# Design review: a nanobody against RelE

The target was the bacterial addiction module toxin RelE.

Target sequence: MKELIWLGSSLDDLKLFPSEVIDEMGYALHCAQMGETHSSAKIFKGHGSGVYEIVSNFNTDTYRAVYVVNLDDCLYVLHAFQKKSKSGIKTPQKDLNMISNRLKQLKLMLKGSRI

Starting nanobody, numbered sequentially along the chain: EVQLVESGGGVVQPGGSLRLSCAASGFTISDANMYWYRQAAGIERELIAAIMSTGRTIYVDSVKGRFTISRDNSENTMYLQMNSLRAEDTGLYYCARIAPSYLGLFQREFFDSWGQGTLVTVSS

The two are predicted to dock like this:
């Protein structure tokens, strides 16, 4: 089973979501640790292979958590955020930037890691 | 002090039923996310079922339709009703609680209490 690692503030951000959303995302991440893809998760395009997003809808709001697998034996949560129902379909640029920046920093850290 | 005590394990034939109990003390079970895990010989503990503080139940595919998780808040006790038991259901069954600050998560590092386990043997 893969180790699950929360990058930056991603765990604290997810803990602010409604309990029903946290329950769904928690189980979806558990499935990802087992090498499976939960039905609430789909490929997150535009950021290379192994990047997925969990989508959870609650009270007309959409909550998302983006994670990456297949970099090593770990699963990394890059970002968790809320998208309100009236903001359109598109992922806000701020959240896209956070995902891209954390993925870049993660890859640099893994290249530099020596034990 | 938080304590979890499992009971109800035993020997049963394939197709049989058992009901496991997890008596909780030191906290209110309806405020917690509670989990059943199973450990077969030579294998890591695996998630079987969960009952969330919201009342939501979660089952892994291998037990869906055969097992039912529930709780009795007046007895502060969680249950696992196991029907249509198979040989592969043999193992040590544990109940567990996740730390309150991590409700909704399934990372085993965040679990702060485990029972001693109750043995279920399914054999002909």

Nothing was measured in the lab: every structure and effect described here was a computational prediction.

## 1. Positions 52, 102 and 104

This variant had arginine in place of Met52 in CDR2, with valine in place of Tyr102 and serine in place of Gly104 in CDR3. Met52 had rested on target Asp23 and Tyr102 on target Leu11, while Gly104 grazed the helix carrying Asp23.

It ranked far below the starting baseline, with no reliable binding geometry. Lost packing or crowding may have contributed.

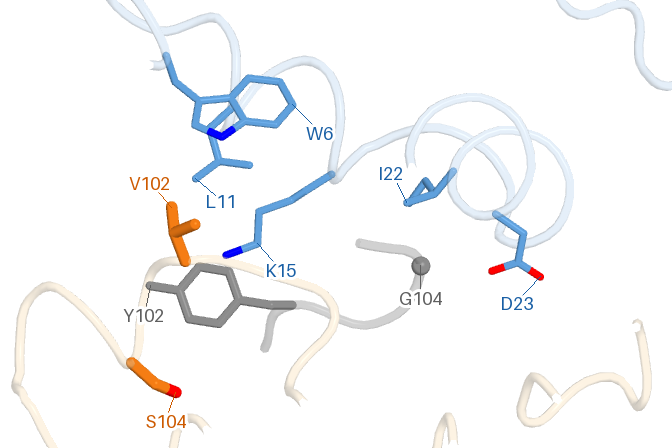
Valine in place of Tyr102 and serine in place of Gly104, overlaid on the baseline pose (old side chains gray, new orange), with target residues including Leu11 and Asp23 in blue. In every panel, a dashed line is a polar contact in that particular model; the description keeps to bonds found in a majority of the models.

## 2. Positions 58, 101 and 107

The mutations were phenylalanine in place of Ile58 (CDR2), glycine in place of Ser101 and arginine in place of Gln107 (both CDR3). Ile58 had contacted target Tyr27, Ser101 made a backbone hydrogen bond to target Lys15, and Gln107 hydrogen-bonded to target Trp6 and the Leu4 backbone.

The combination was predicted to be severely damaging. No dependable complex emerged, and the individual effects could not be separated.

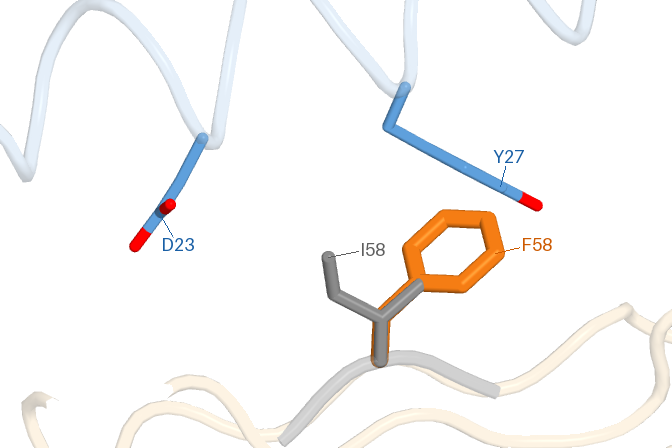
Phenylalanine in place of Ile58, overlaid on the baseline pose near target Asp23 and Tyr27.

## 3. Position 101

Glutamate in place of Ser101 put a negative charge at the backbone contact with target Lys15.

This was computed to be highly unfavorable, leaving the binder's placement uncertain. The contacts did not explain why, since glutamate would ordinarily complement lysine.

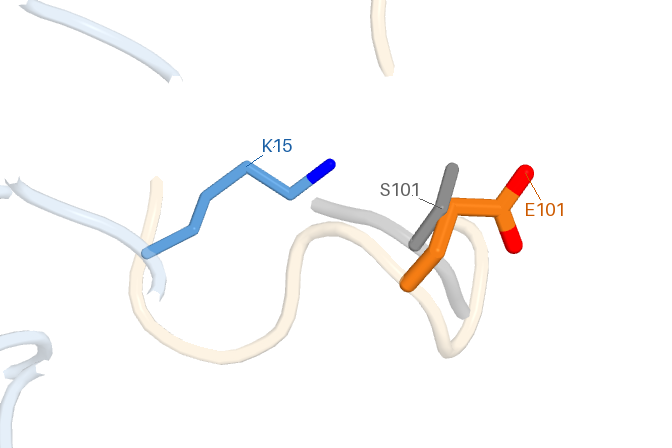
Glutamate in place of Ser101, with target Lys15.

## 4. Position 107

Tryptophan in place of Gln107 removed an amide that hydrogen-bonded to target Leu4 and Trp6.

The variant was expected to be a weaker binder. Its pose changed, and Trp107 found no lasting contact, perhaps because an indole cannot match glutamine as both donor and acceptor.

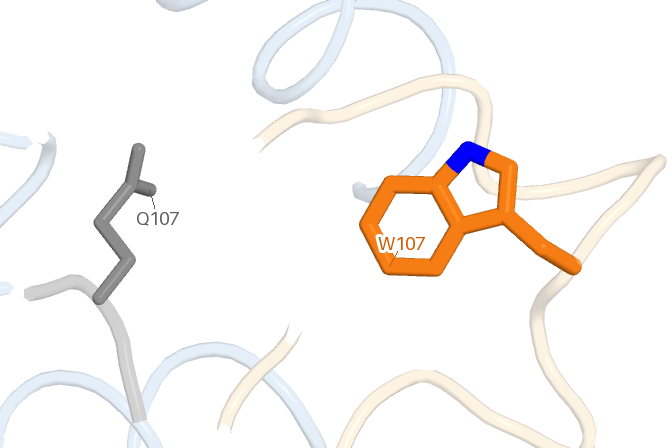
Tryptophan in place of Gln107, with the baseline binder overlaid on the new pose.

## 5. Position 107

Serine in place of Gln107 shortened the polar side chain that had reached target Leu4 and Trp6.

It ranked lower than the baseline. The pose again shifted and Ser107 made no consistent contact, suggesting that this site needed reach as well as polarity.

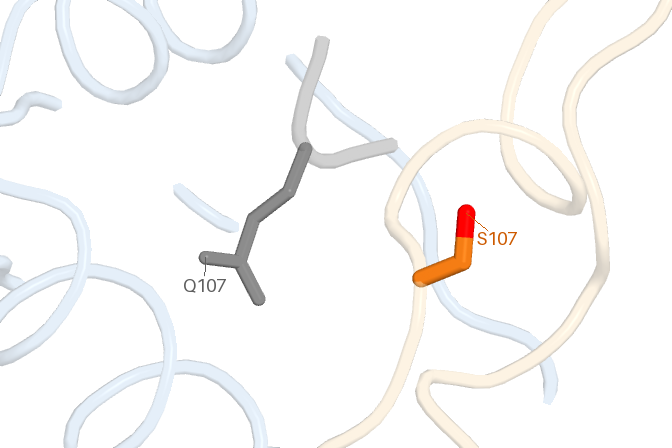
Serine in place of Gln107, with the baseline binder overlaid on the new pose.

## 6. Position 56

Serine in place of Arg56 removed a CDR2 positive charge that had brushed target Glu20, Asp23 and Glu24.

The mutation was predicted to be harmful. Ser56 had no regular partner, and binder Asn33 gained a hydrogen bond to target Asp23 while binder Thr54 lost one. Arginine had probably complemented this acidic patch even through loose contact.

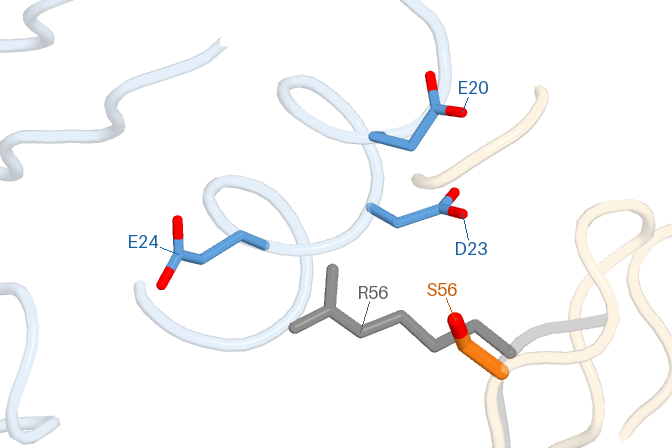
Serine in place of Arg56, with target Glu20, Asp23 and Glu24.

## 7. Position 101

Arginine in place of Ser101 introduced a long, positive side chain at the backbone bond to target Lys15.

The variant ranked much lower and could not be placed reliably. Bulk or repulsion from the lysine may have played a part.

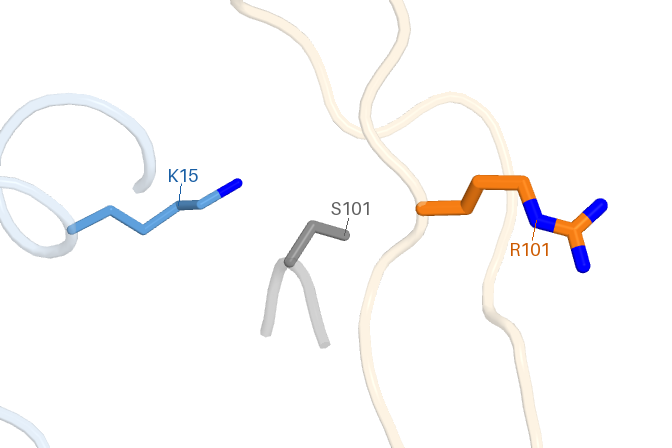
Arginine in place of Ser101, overlaid on the baseline pose near target Lys15.

## 8. Positions 106, 107 and 108

CDR3 received asparagine in place of Phe106, tryptophan in place of Gln107 and valine in place of Arg108. Phe106 had covered target Gly26, Tyr27 and His30, Gln107 engaged target Leu4 and Trp6, and Arg108 skimmed target Met1.

Together they were computed to be very unfavorable, yielding no convincing complex. Trp107 had already ranked lower alone, and losing the Phe106 ring plausibly added to the cost.

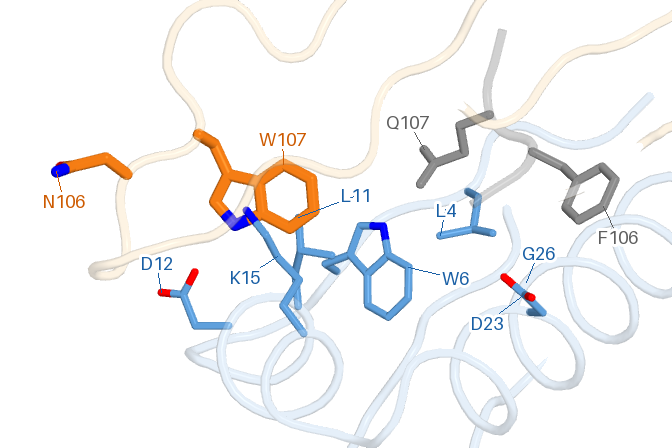
Tryptophan in place of Gln107 and asparagine in place of Phe106, overlaid on the baseline pose near target Leu4, Trp6 and Gly26.

## 9. Positions 30, 58 and 101

This variant combined glycine in place of Ser30 (CDR1), phenylalanine in place of Ile58 and glutamate in place of Ser101. Ser30 had no persistent contact, Ile58 lay against target Tyr27, and Ser101 bonded to target Lys15.

It ranked higher and became the baseline. Phe58 spanned target Asp23 and Tyr27, and Glu101 kept the backbone bond. Elsewhere in the binder, Arg56 gained a salt bridge to target Glu24, Tyr59 gained a backbone hydrogen bond to target Tyr27, and Asp61 approached the like-charged target Glu36.

The larger ring may have seated CDR2 better, although no variant isolated it. Glu101 had ranked far lower alone, so its effect apparently depended on context.

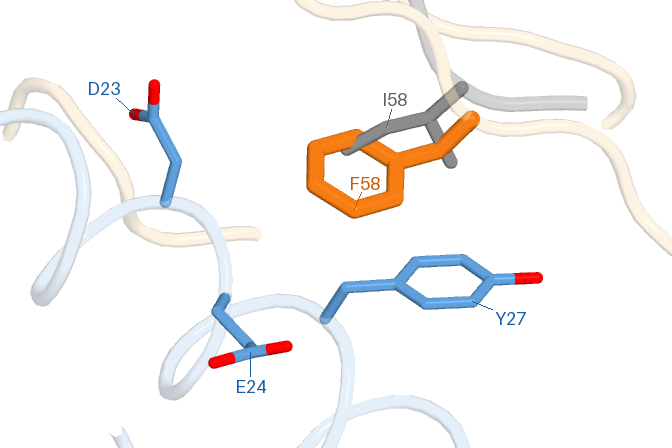
Phenylalanine in place of Ile58, with target Asp23, Glu24 and Tyr27.

## 10. Positions 105, 106 and 107

The mutations were histidine in place of Leu105, glutamine in place of Phe106 and methionine in place of Gln107. Leu105 had leaned on target Trp6, Phe106 on the target helix, and Gln107 on target Leu4 and Trp6.

A much weaker binder was expected, and its pose was unresolved. Making hydrophobic contacts polar while removing hydrogen bonds probably mismatched this surface.

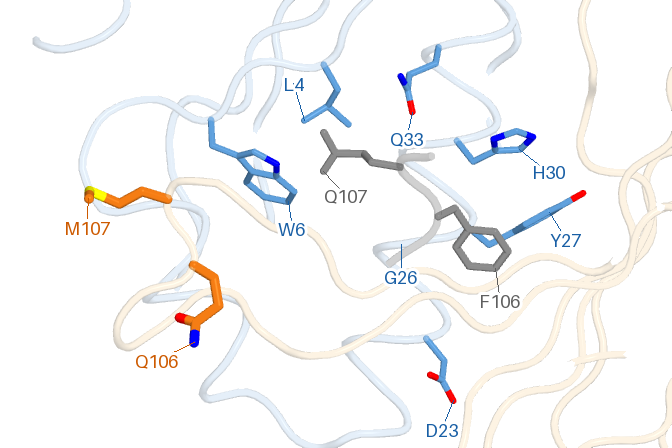
Methionine in place of Gln107 and glutamine in place of Phe106, overlaid on the baseline pose near target Leu4, Trp6, Tyr27 and His30.

## 11. Position 58

Threonine in place of Phe58 removed the ring lying across target Asp23 and Tyr27.

This was predicted to be very harmful. No trustworthy pose remained, presumably because a small polar side chain could not cover the same surface.

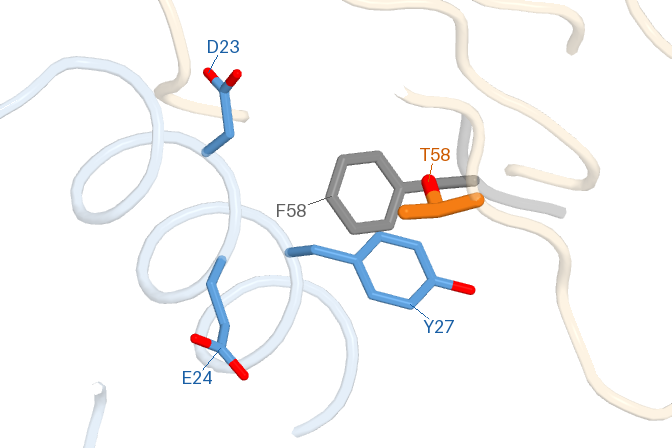
Threonine in place of Phe58, with target Asp23, Glu24 and Tyr27.

## 12. Position 101

Tyrosine in place of Glu101 set an aromatic ring at the backbone contact with target Lys15.

The variant ranked far lower, without a well-defined complex. A bulky, rigid ring may have fitted this part of the loop poorly.

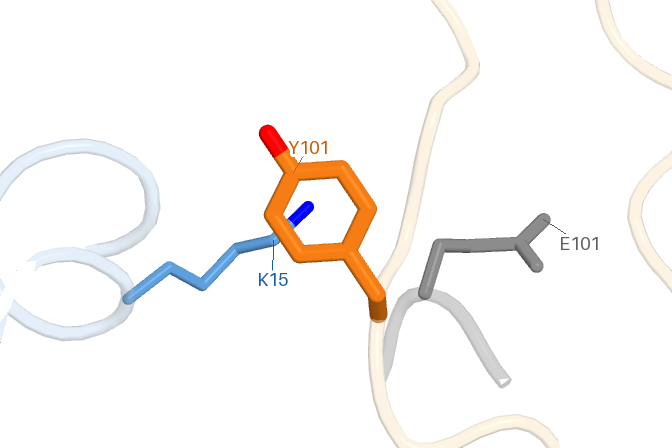
Tyrosine in place of Glu101, overlaid on the baseline pose near target Lys15.

## 13. Position 103

Valine in place of Leu103 shortened a CDR3 residue in glancing contact with target Ile22.

The mutation was computed to be unfavorable. Val103 kept the same light touch, so the contacts offered no explanation.

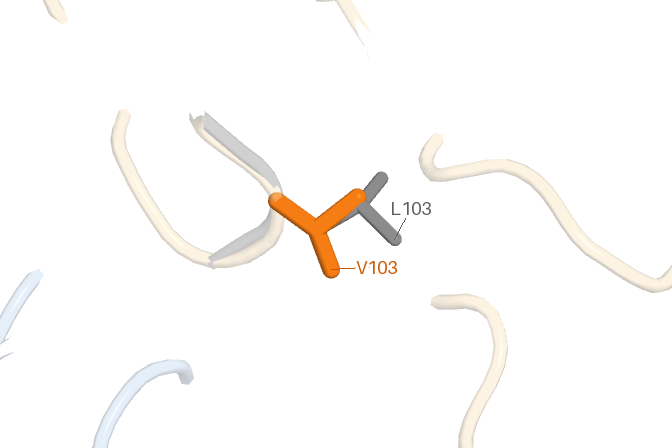
Valine in place of Leu103, with no target residue near enough to draw.

## 14. Positions 59, 104 and 106

This variant carried isoleucine in place of Tyr59, alanine in place of Gly104 and glycine in place of Phe106. Tyr59 had made a backbone hydrogen bond to target Tyr27, Gly104 grazed the same helix, and Phe106 lay against it.

The set was predicted to be highly damaging, and no clear binding mode survived. Losing the Phe106 ring was a plausible cause, but was not tested alone.

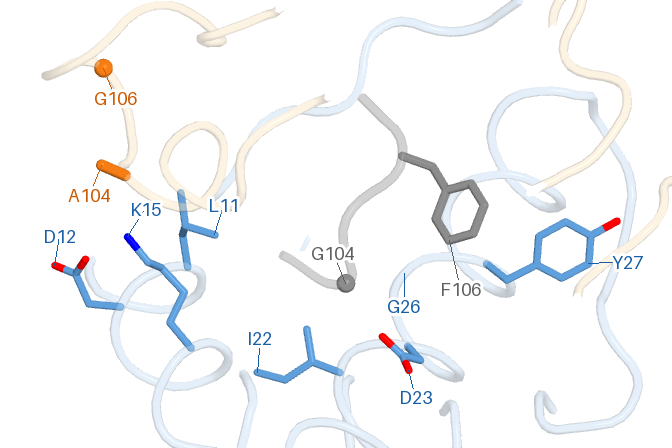
Glycine in place of Phe106 and alanine in place of Gly104, overlaid on the baseline pose near target Ile22, Gly26 and Tyr27.

## 15. Position 105

Asparagine in place of Leu105 put a similarly sized polar group where leucine had met target Trp6.

It was expected to be a far weaker binder and lacked a credible pose. The target's indole ring probably needed a hydrophobic partner.

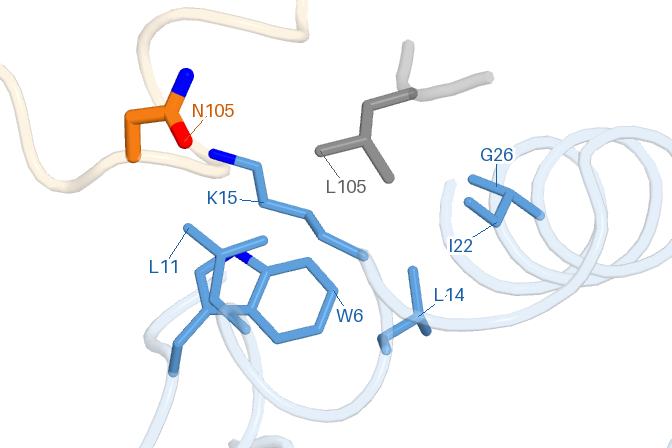
Asparagine in place of Leu105, overlaid on the baseline pose near target Trp6, Leu11, Leu14 and Ile22.

## 16. Position 101

Glutamine in place of Glu101 removed the charge but kept the shape of the residue bonded to target Lys15.

The mutation was predicted to be helpful and joined the baseline. The backbone bond persisted, so contacts did not account for the gain; a neutral amide may simply have been easier to accommodate.

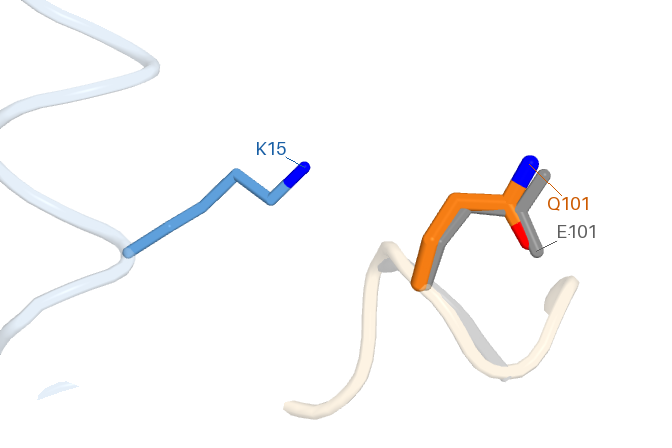
Glutamine in place of Glu101, with target Lys15.

## 17. Positions 54, 104 and 105

The mutations were tyrosine in place of Thr54, lysine in place of Gly104 and tyrosine in place of Leu105. Thr54 had touched target Ser19 and hydrogen-bonded to target Asp23, Gly104 skirted that helix, and Leu105 contacted target Trp6.

The variant ranked much lower, with no settled placement. All three residues grew, making crowding a reasonable guess.

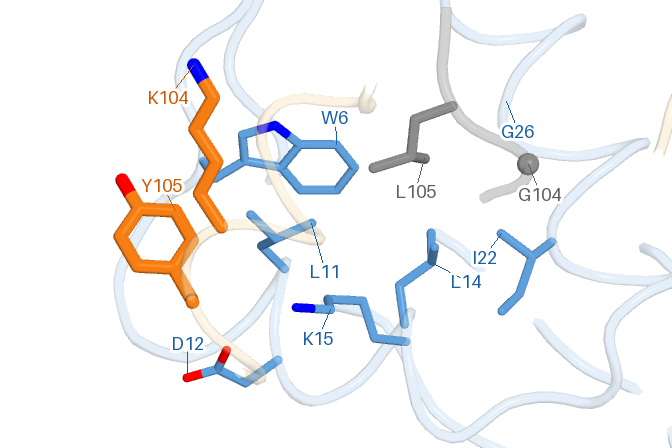
Tyrosine in place of Leu105 and lysine in place of Gly104, overlaid on the baseline pose near target Trp6, Leu11 and Ile22.

## 18. Position 33

Aspartate in place of Asn33 added a negative charge to a CDR1 residue that only just reached target Asp23.

This was computed to be favorable and was kept. Asp33 sat near the like charge of target Asp23, which would normally repel it, so the contacts left the gain unexplained.

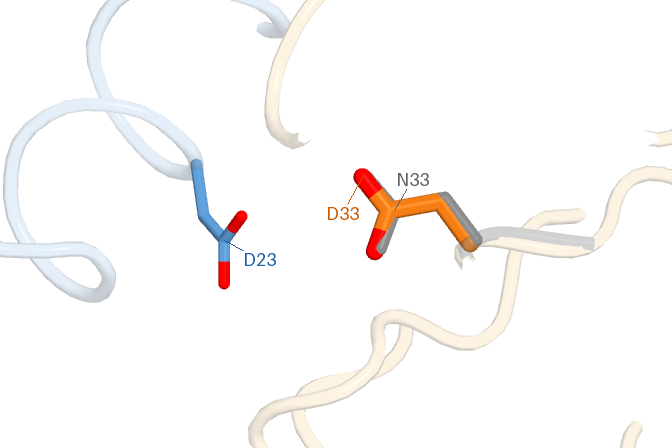
Aspartate in place of Asn33, with target Asp23.

## What the predictions favored

Variant 18 was the best overall, carrying Gly30, Asp33, Phe58 and Gln101. It ranked far higher than the start, with a confidently predicted interface.

Final sequence: EVQLVESGGGVVQPGGSLRLSCAASGFTIGDADMYWYRQAAGIERELIAAIMSTGRTFYVDSVKGRFTISRDNSENTMYLQMNSLRAEDTGLYYCARIAPQYLGLFQREFFDSWGQGTLVTVSS

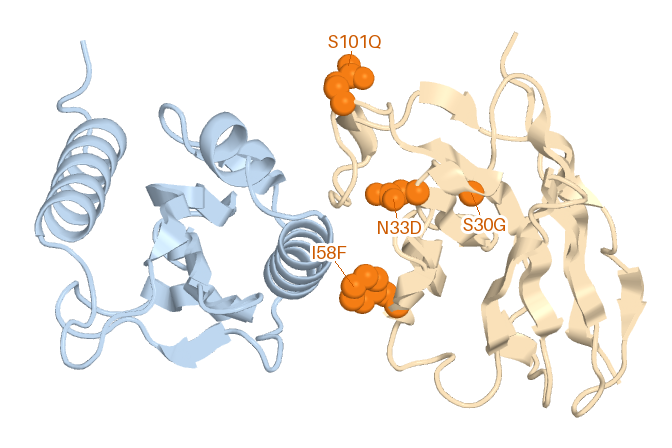
The final complex, with the target pale blue, the binder pale orange and side chains differing from the start as orange spheres.

The predictions favored hydrophobic cover: binder Leu105 on target Trp6, binder Phe58 across target Asp23 and Tyr27, and binder Phe106 on target Gly26, Tyr27 and His30, with framework Leu47 also meeting that histidine. Single mutations supported Leu105 and Phe58, whereas Phe106 and Gly104 changed only in combinations, all of which ranked far lower.

The target's acidic patch was met by binder Met52 packing, a Thr54 hydrogen bond and the positive charge of Arg56. Binder position 107 favored glutamine, which in the final model rested on target Leu4 and hydrogen-bonded to target Gln33. Glutamine outranked glutamate at binder position 101, and aspartate outranked asparagine at 33, neither for an evident reason.

The predictions argued against small polar residues at binder positions 58 and 105, arginine or tyrosine at 101, shortening Leu103, and replacing Arg56 or Gln107. Charge pairing alone was an unreliable guide.